# Annotated mutations in a minibinder for a DUF1828 domain-containing protein

The target is a DUF1828 domain-containing protein from *Ligilactobacillus salivarius*, possibly one domain of a longer chain.

Target sequence: MDRPLQNINDIDESKIIEVYDNLLWYKLPLDNGWTSYTLRAVDCMHDNVEIYNKDNVYSDDGYTLGVNFSHIPSERYDELRPIVKWYGCKIEDDGEVVLNTNKMRFGNPLLNMTLALSTIENYFEFSGKKGDYPYK

Starting minibinder sequence: SDFDGFFGFSEEEIEIGKEVLKGKSFEKLGENDVDIILELEEKLGDRLSLQEIINLVSQVAAYIRIQQ

Predicted structure:
């Protein structure tokens, strides 16, 4: 089975590859068997988004919620779980955002992760609650 | 602008983003993420980079979540 099972006979494969190529800046194998992916997309702190992958697991290592939004208590993660579920992701109790590709319905796990993290950031922009924004 | 909280997009771009996401509202986003991006690239790719399109999608998605 190929990555985007819904469209296996679809000629759009070149556009899917183009989206992936335009999103990825570089990747770096790590000593622990994970691979880091540094993306061209930037977060609300103007740092390039970094996603980690091992086997079928993609993870932000808790950076968005555990570092950039560390002032948001974990009790509020339930507000976000419907959002990240929309992108096939889940939020662990410690704030790590993870995506597991075992289902292979996701055509681009880096894109799904990027959208999930960006939507979390924009949710806090739009929530209307003072102090939701990260420190500079 | 009419859209408190939206940042960096014209009213036209925001409405296009809303239309594209509403067209996929009955499906899990993970099933349609690439299709959403490709549709927005078709409509706005001459004006917006991939990162800007990703941000538009995420702003519209966040807005929709707040409305719920």
């Amino acid at each position: 089975m190929d990555r985007p099972l819904q469209n296996i006979n679809d000629i759009d494969e070149s556009k899917i590859i183009e989206v992936y190529d335009n999103l990825l800046w570089y990747k770096l194998p790590l000593d622990n068997g994970w691979t880091s992916y540094t993306l061209r997309a930037v977060d609300c702190m103007h740092d390039n988004v970094e996603i980690y992958n091992k086997d079928n697991v993609y993870s932000d290592d808790g950076y968005t919620l555990g570092v950039n939004f560390s002032h948001i208590p974990s009790e509020r993660y339930d507000e976000l779980r419907p959002i990240v579920k929309w992108y096939g992701c889940k939020i662990e109790d410690d704030g790590e955002v993870v995506l597991n590709t075992n289902k292979m319905r996701f055509g681009n796990p880096l894109l799904n992760m990027t959208l999930a993290l960006s939507t979390i950031e924009n949710y806090f922009e739009f929530s209307g609650k003072k102090g939701d924004y990260p420190y500079k | 602008s009419d859209f408190d909280g939206f940042f960096g997009f014209s009213e036209e771009e925001i409405e296009i983003g809303k239309e594209v996401l509403k067209g996929k509202s009955f499906e899990k986003l993970g099933e349609n993420d690439v299709d959403i991006i490709l549709e927005l690239e078709e409509k706005l790719g001459d004006r917006l980079s991939l990162q800007e399109i990703i941000n538009l999608v995420s702003q519209v998605a966040a807005y929709i979540r707040i409305q719920q």

The structures and the changes in binding described here were all computed by a model that judges predicted interfaces; none was measured.

## Glu31His and Glu41Lys

The Glu31His and Glu41Lys mutant's engagement with the target likely faded sharply, so the starting design remained the working design. Both positions lie on the binder's helix 2. Glu31 had only grazed the target's Arg105 and Phe106, and Glu41 its Val19. With both mutations, the model could no longer place the binder reliably, leaving no new contacts to read. Losing a negative charge near Arg105 may have hurt, but such slight contacts do not explain so large a drop.

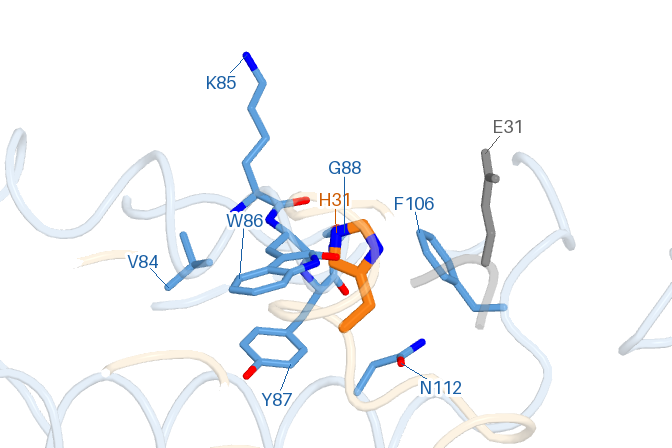
Glu31His, with the old side chain in gray, the new one in orange and target residues including Trp86, Tyr87 and Phe106 in blue, the mutant laid onto the earlier pose. Here and below, any dashes link polar atoms that lie close in one sampled model; a bond that most other predictions lack is treated as absent in the text.

## Gly23Lys and Arg65Tyr

Our model suggested that Gly23Lys and Arg65Tyr together enhanced recognition of the target, and this mutant became the working design. Residue 23, on helix 1, had no steady target contact before or after. On helix 3, Arg65 had hydrogen-bonded to the backbone of the target's Glu79 and packed against Ile83 and Tyr123. Tyr65 kept all of that and added Pro82 and Trp86. An aromatic ring probably suited this largely greasy patch better than a charged chain, while its hydroxyl still allowed a hydrogen bond.

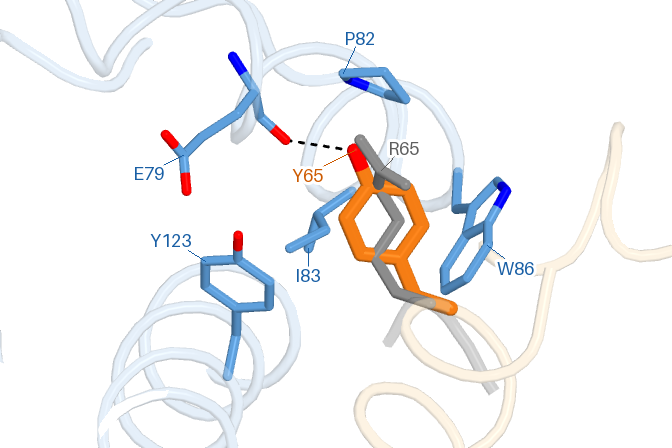
Arg65Tyr beside the target's Glu79, Pro82, Ile83, Trp86 and Tyr123.

## Gly30Glu and Gln59His

With Gly30Glu and Gln59His in place, engagement with the target was likely impaired, and the working design stayed as it was. On helix 2, residue 30 kept its backbone hydrogen bonds with the target's Trp86 and Asn112, while the new glutamate side chain lay against Tyr87 and Gly88. On helix 3, His59 gained a hydrogen bond to Asn122 and still packed on Phe126. Elsewhere, Gln51 gained a bond to the backbone of Val42, but Ser58 lost one to Asn122. One possible cost was a charged side chain set against Tyr87 with no opposite charge to pair with.

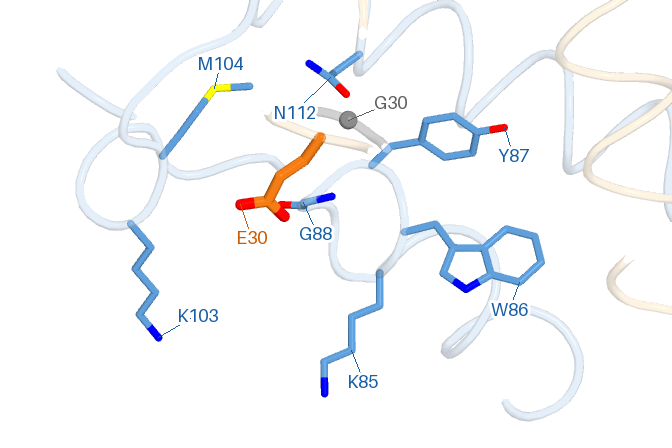
Gly30Glu near the target's Trp86, Tyr87, Gly88 and Asn112.

## Lys28Arg and Gln51Ala

The Lys28Arg and Gln51Ala mutant's engagement with the target likely remained steady; it was not carried forward. Lys28, in the loop before helix 2, had only brushed the target's Trp86, and arginine, with the same positive charge, did likewise. On helix 3, Gln51 had packed on Ala41, whereas the smaller Ala51 made only light contact with Arg40 and Ala41. The side chain at 51 apparently contributed little here.

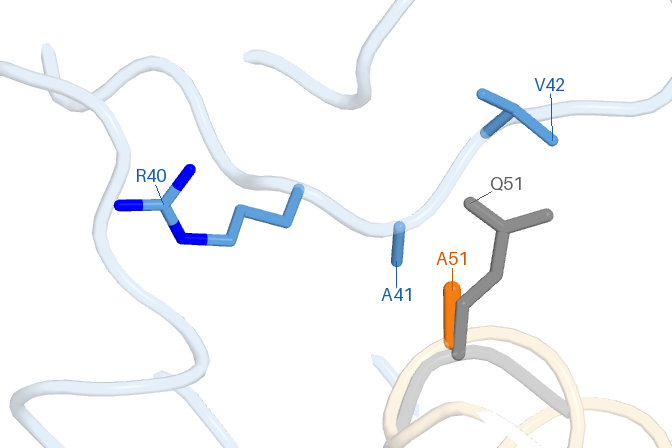
Gln51Ala beside the target's Arg40, Ala41 and Val42.

## Ile54Met and Tyr65Val

Our model suggested that Ile54Met and Tyr65Val together strongly hindered recognition of the target, so the working design was kept. Both sit on helix 3. Met54 held Ile54's contacts with the target's Leu111, Thr114 and Leu115 and added Leu23. Val65 kept Ile83 and Tyr123 but lost Pro82, Trp86 and the hydrogen bond to Glu79's backbone. The pose shifted, and Asp33 lost Leu111, Leu50 lost Leu23, and Asn55 lost its bond to Asn122. Valine's small, nonpolar side chain cannot replace tyrosine's hydrogen bond, which may be part of the reason.

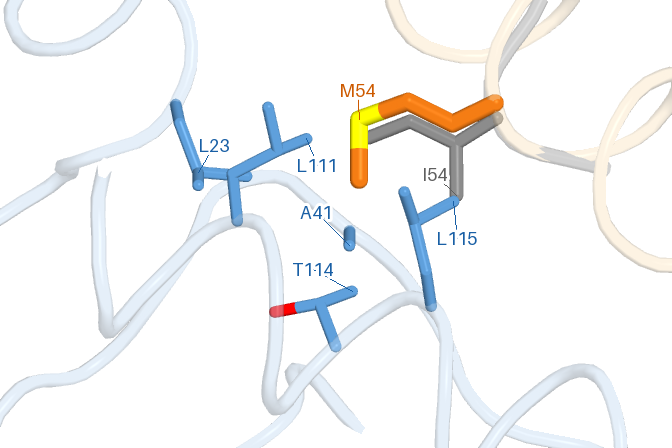
Ile54Met among the target's Leu23, Leu111, Thr114 and Leu115.

## Phe3Tyr, Phe6Tyr, Leu29Ile and Ala61Lys

With Phe3Tyr, Phe6Tyr, Leu29Ile and Ala61Lys in place, engagement with the target was likely impaired, and the working design did not change. In the N-terminal loop, Tyr3 brushed the target's His46, while Tyr6 exchanged Phe126 for packing on Cys44 and a hydrogen bond to Glu121. On helix 2, Ile29 kept Tyr87 but lost Trp86; on helix 3, Lys61 still packed on Trp86. As the pose shifted, helix 1 reached Tyr133 and Tyr135, but Asp33 lost Leu111, Asn55 lost its bond to Asn122, and Ala62 lost Phe126. The new contacts evidently did not compensate, though which mutation was to blame cannot be told.

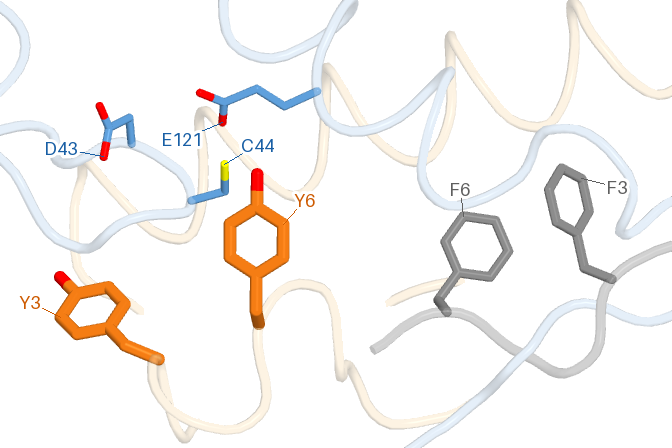
Phe6Tyr and Phe3Tyr near the target's Asp43, Cys44 and Glu121, with the old binder laid onto the new pose.

## Lys24Asn and Asn32His

The Lys24Asn and Asn32His mutant's engagement with the target likely intensified, and it became the working design. Residue 24, in the loop after helix 1, had no steady contact in either version. On helix 2, Asn32 had also lacked one, but His32 packed on the target's Ile8. Nearby, Asp35 gained packing and a hydrogen bond with Asn9, and Leu38 packed on Ile11. Histidine's larger, aromatic side chain may have helped it reach Ile8.

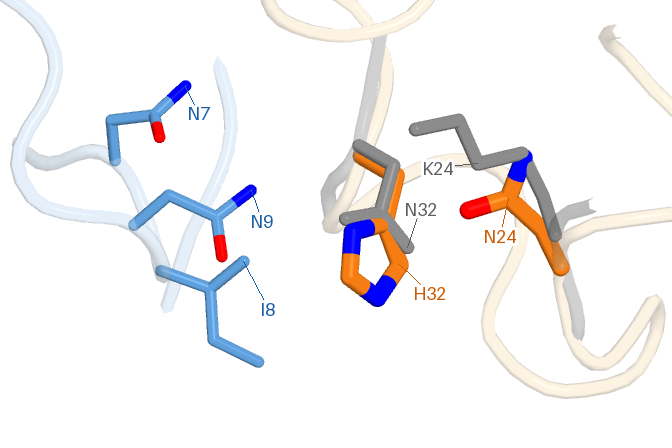
Asn32His and Lys24Asn near the target's Asn7, Ile8 and Asn9.

## Glu27Asp, Ala61Met, Ala62His and Ile66Leu

Our model suggested that Glu27Asp, Ala61Met, Ala62His and Ile66Leu together strongly hindered recognition of the target, leaving the working design in place. Asp27, in the loop before helix 2, lost Glu27's faint touches on the target's Lys85 and Trp86. The rest lie on helix 3. Met61 added Tyr87 to Trp86; His62 gave up Asn122 and Phe126 for packing and a hydrogen bond with Ser127; Leu66 lost Tyr123 and Phe126, merely grazing Ser127. Phe7 and Val34 gained contacts, but Asp35 lost Asn9. Polar histidine may have suited the space beside Phe126 less well than alanine.

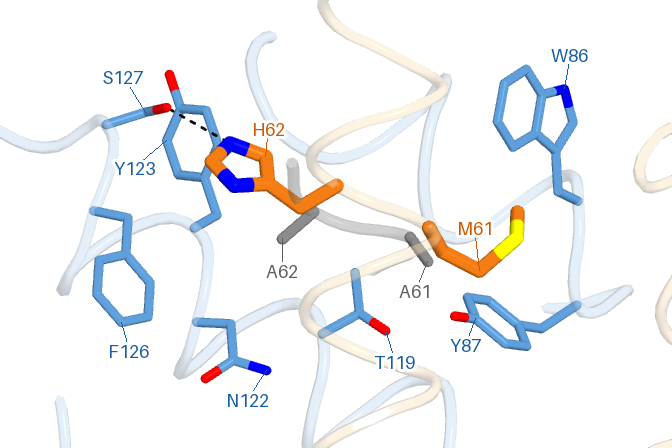
Ala62His and Ala61Met among the target's Trp86, Tyr87, Asn122, Tyr123, Phe126 and Ser127.

## Leu50Glu and Ala61Glu

With Leu50Glu and Ala61Glu in place, engagement with the target was likely severely impaired, and the working design stood. On helix 3, Leu50 had packed on the target's Asn22 and Leu23, and Ala61 on Trp86. The mutant had no dependable predicted placement, so its contacts cannot be compared. Two negative charges replacing nonpolar side chains probably fitted these surfaces poorly.

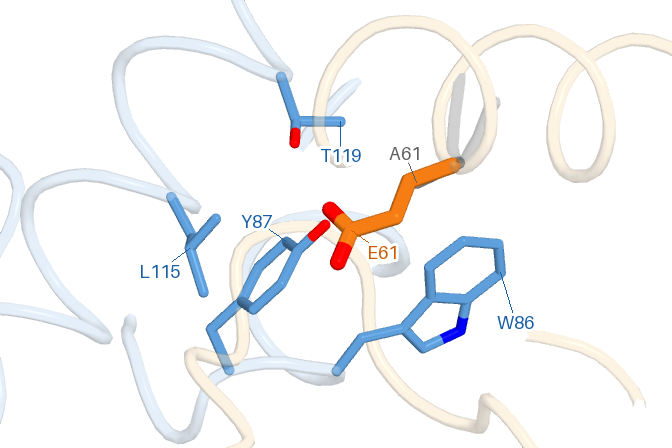
Ala61Glu near the target's Trp86, Tyr87, Leu115 and Thr119, with the mutant laid onto the earlier pose.

## Asp4Met, Glu27Gln, His32Glu and Ile37Ser

The Asp4Met, Glu27Gln, His32Glu and Ile37Ser mutant's engagement with the target likely faded sharply, and it was set aside. The two loop mutations, at 4 and 27, altered only marginal contacts. On helix 2, Glu32 lost the target's Ile8 and just touched Met104, while Ser37 lost Val19 and only skimmed Asn108 and Leu111. The pose shifted, costing Leu29 its contact with Tyr87 and Gly30 its backbone bonds with Trp86 and Asn112. Small, polar serine probably filled the greasy site at 37 poorly.

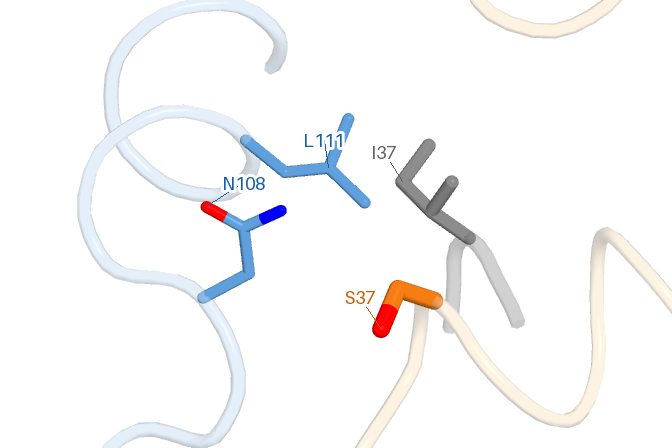
Ile37Ser near the target's Asn108 and Leu111, with the old binder laid onto the new pose.

## Glu31Ile and Ile37Leu

Our model suggested that Glu31Ile and Ile37Leu together hindered recognition of the target, so the working design was retained. On helix 2, Glu31 had packed on the target's Phe106. Ile31 instead packed on Tyr87 and Leu115 and took over the backbone bonds with Trp86 and Asn112 that Gly30 had made. Leu37 kept Leu111 but lost Val19. The pose had shifted, and Leu29 lost Tyr87. Nonpolar isoleucine may have drawn residue 31 toward the greasy surface at its neighbors' expense.

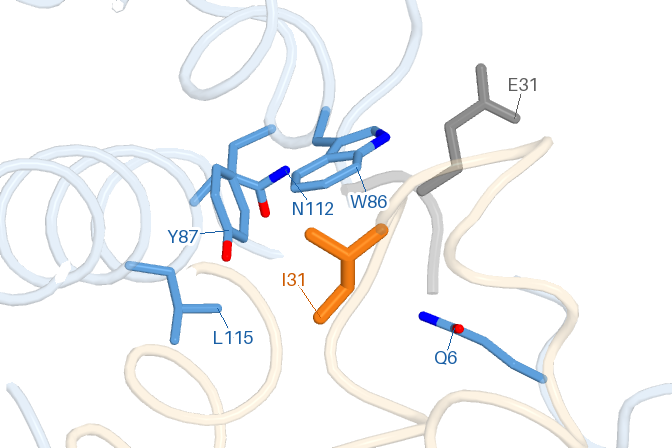
Glu31Ile near the target's Trp86, Tyr87, Asn112 and Leu115, with the old binder laid onto the new pose.

## Lys28Leu and Ala61Tyr

With Lys28Leu and Ala61Tyr in place, engagement with the target was likely severely impaired, and the working design remained. Leu28 still only brushed the target's Trp86, now with Lys85. On helix 3, Tyr61 packed on both Trp86 and Tyr87, where Ala61 had met only Trp86. Yet Asp35 lost Asn9, Ile37 lost Val19, and Glu41 came close to the target's like-charged Glu18. The much bulkier tyrosine may have gained its own contacts at the cost of others.

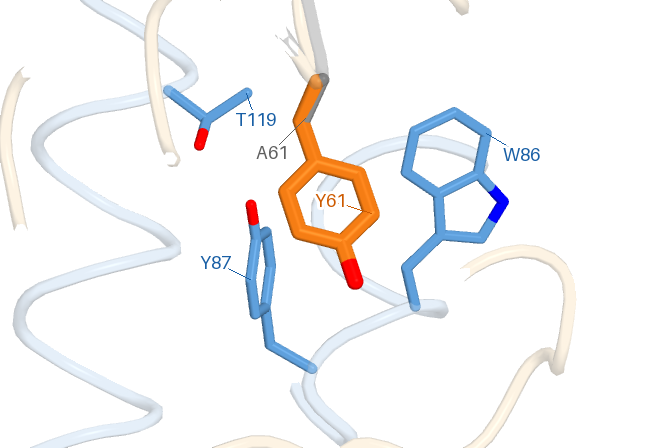
Ala61Tyr near the target's Trp86, Tyr87 and Thr119.

## Leu29Met and Val57Phe

The Leu29Met and Val57Phe mutant's engagement with the target likely faded, and it was not adopted. On helix 2, Met29 still packed on the target's Trp86 and Tyr87 but lost a backbone hydrogen bond with Trp86. On helix 3, Phe57 added Tyr87 to Val57's contact with Leu115. Glu31 lost Phe106, and Asp33 lost Gly107 and its bond to Asn108's backbone. The larger phenylalanine may have crowded its surroundings.

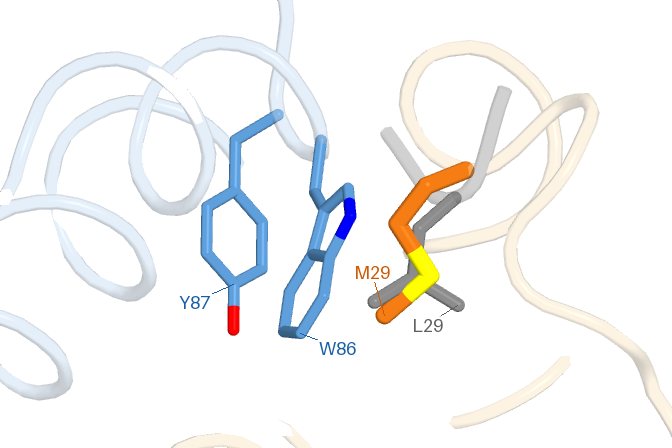
Leu29Met against the target's Trp86 and Tyr87.

## Phe3Tyr, Phe26Pro, Asp33Ser and Ala62Ile

Our model suggested that Phe3Tyr, Phe26Pro, Asp33Ser and Ala62Ile together enhanced recognition of the target, and this mutant became the working design. In the loops, Tyr3 lightly touched the target's Ser127, and Pro26 kept Phe26's packing on Trp86. On helix 2, Ser33 kept Leu111 and a hydrogen bond to Asn112 but lost Gly107 and the bond to Asn108's backbone. On helix 3, Ile62 packed on Thr119, Asn122 and Tyr123, giving up Phe126. In the shifted pose, Phe7 gained Phe126 and Val34 gained Glu18 and Tyr20, while Asp35 lost Asn9 and Ile11. Isoleucine's larger nonpolar surface may have helped, but the four effects cannot be separated.

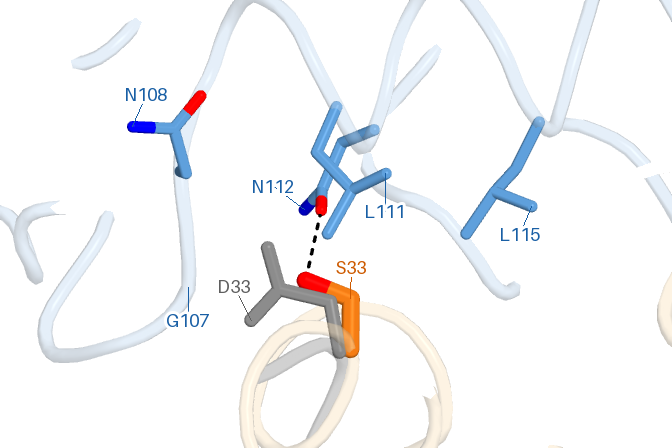
Asp33Ser among the target's Gly107, Asn108, Leu111 and Asn112.

## Glu27Arg and Ile62Leu

With Glu27Arg and Ile62Leu in place, engagement with the target was likely impaired, and the working design was unchanged. Arg27 lost even a faint touch on the target's Trp86. Leu62 kept Ile62's contacts and added Ile83, Trp86 and Phe126. The pose shifted, however: Pro26 lost Trp86, and Val34 exchanged Glu18 and Tyr20 for Ile16. The richer contacts at 62 do not explain the decline.

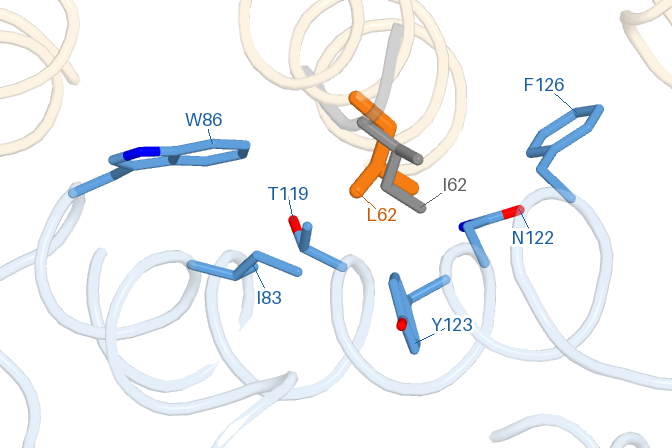
Ile62Leu among the target's Ile83, Trp86, Thr119, Asn122, Tyr123 and Phe126.

## Glu27Asp and Ile37Pro

The Glu27Asp and Ile37Pro mutant's engagement with the target likely faded sharply, and it was not carried forward. Asp27 touched the target's Trp86 as faintly as Glu27 had. On helix 2, Pro37 kept Leu111 but lost Tyr20, and Val34 lost Glu18 and Tyr20. Ala61 did gain Trp86. Proline fits poorly in the middle of a helix, which probably counted against it.

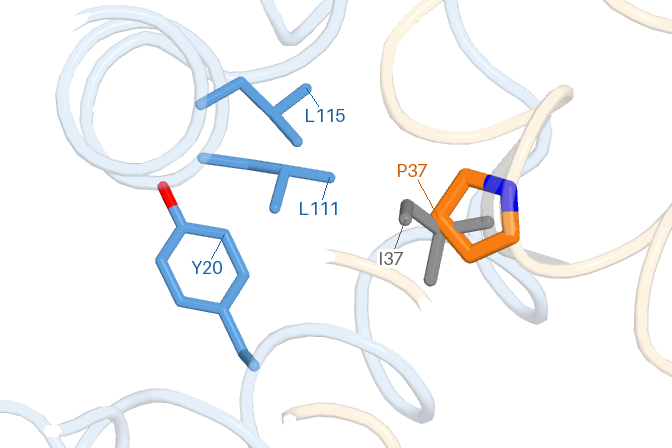
Ile37Pro near the target's Tyr20, Leu111 and Leu115.

## The final design

The best design overall was the one that introduced Phe3Tyr, Phe26Pro, Asp33Ser and Ala62Ile, on top of Gly23Lys, Arg65Tyr, Lys24Asn and Asn32His. Its predicted binding was far better than the starting design's.

Final minibinder sequence: SDYDGFFGFSEEEIEIGKEVLKKNSPEKLGEHSVDIILELEEKLGDRLSLQEIINLVSQVAIYIYIQQ

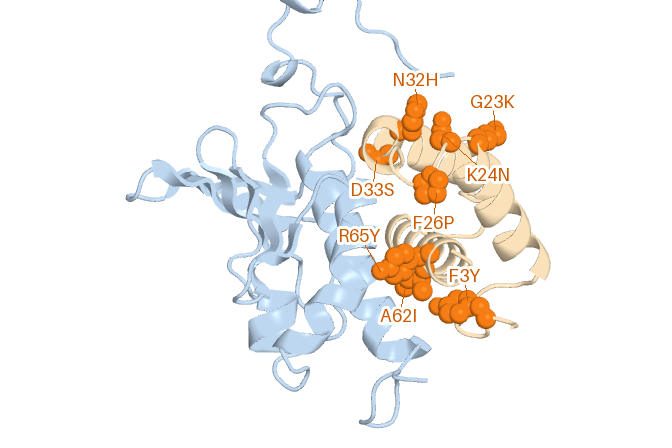
The whole final complex, with the target in pale blue, the binder in pale orange and the side chains that differ from the start as orange spheres.

## What this target wants from a binder

The predictions favor a nonpolar core built from helices 2 and 3. Leu29 meets the target's Trp86 and Tyr87, Ile37 meets Tyr20 and Leu111, Leu50 meets Asn22 and Leu23, and Ile54 and Val57 meet Leu115. Mutants changed at these positions all fared worse, though always with other mutations present. At 37, serine, leucine and proline all appeared in losing mutants, so greasiness alone may not suffice.

Around that core, polar groups matter: Ser33 bonds to Asn112, Ser58 to Ser118 and Thr119, and Gln59 to Asn122. Gly30 offers its backbone to Trp86 and Asn112. Position 65 favors tyrosine, which combines aromatic packing with a hydrogen bond to Glu79's backbone. Position 62 appears to favor isoleucine, and position 51 looks tolerant.

The predictions advise against enlarging or charging Ala61: lysine, methionine, glutamate and tyrosine all appeared in losing mutants, even where contacts increased. They also caution against acidic side chains facing nonpolar surface, and against counting contacts at one residue while ignoring a shift in the whole pose.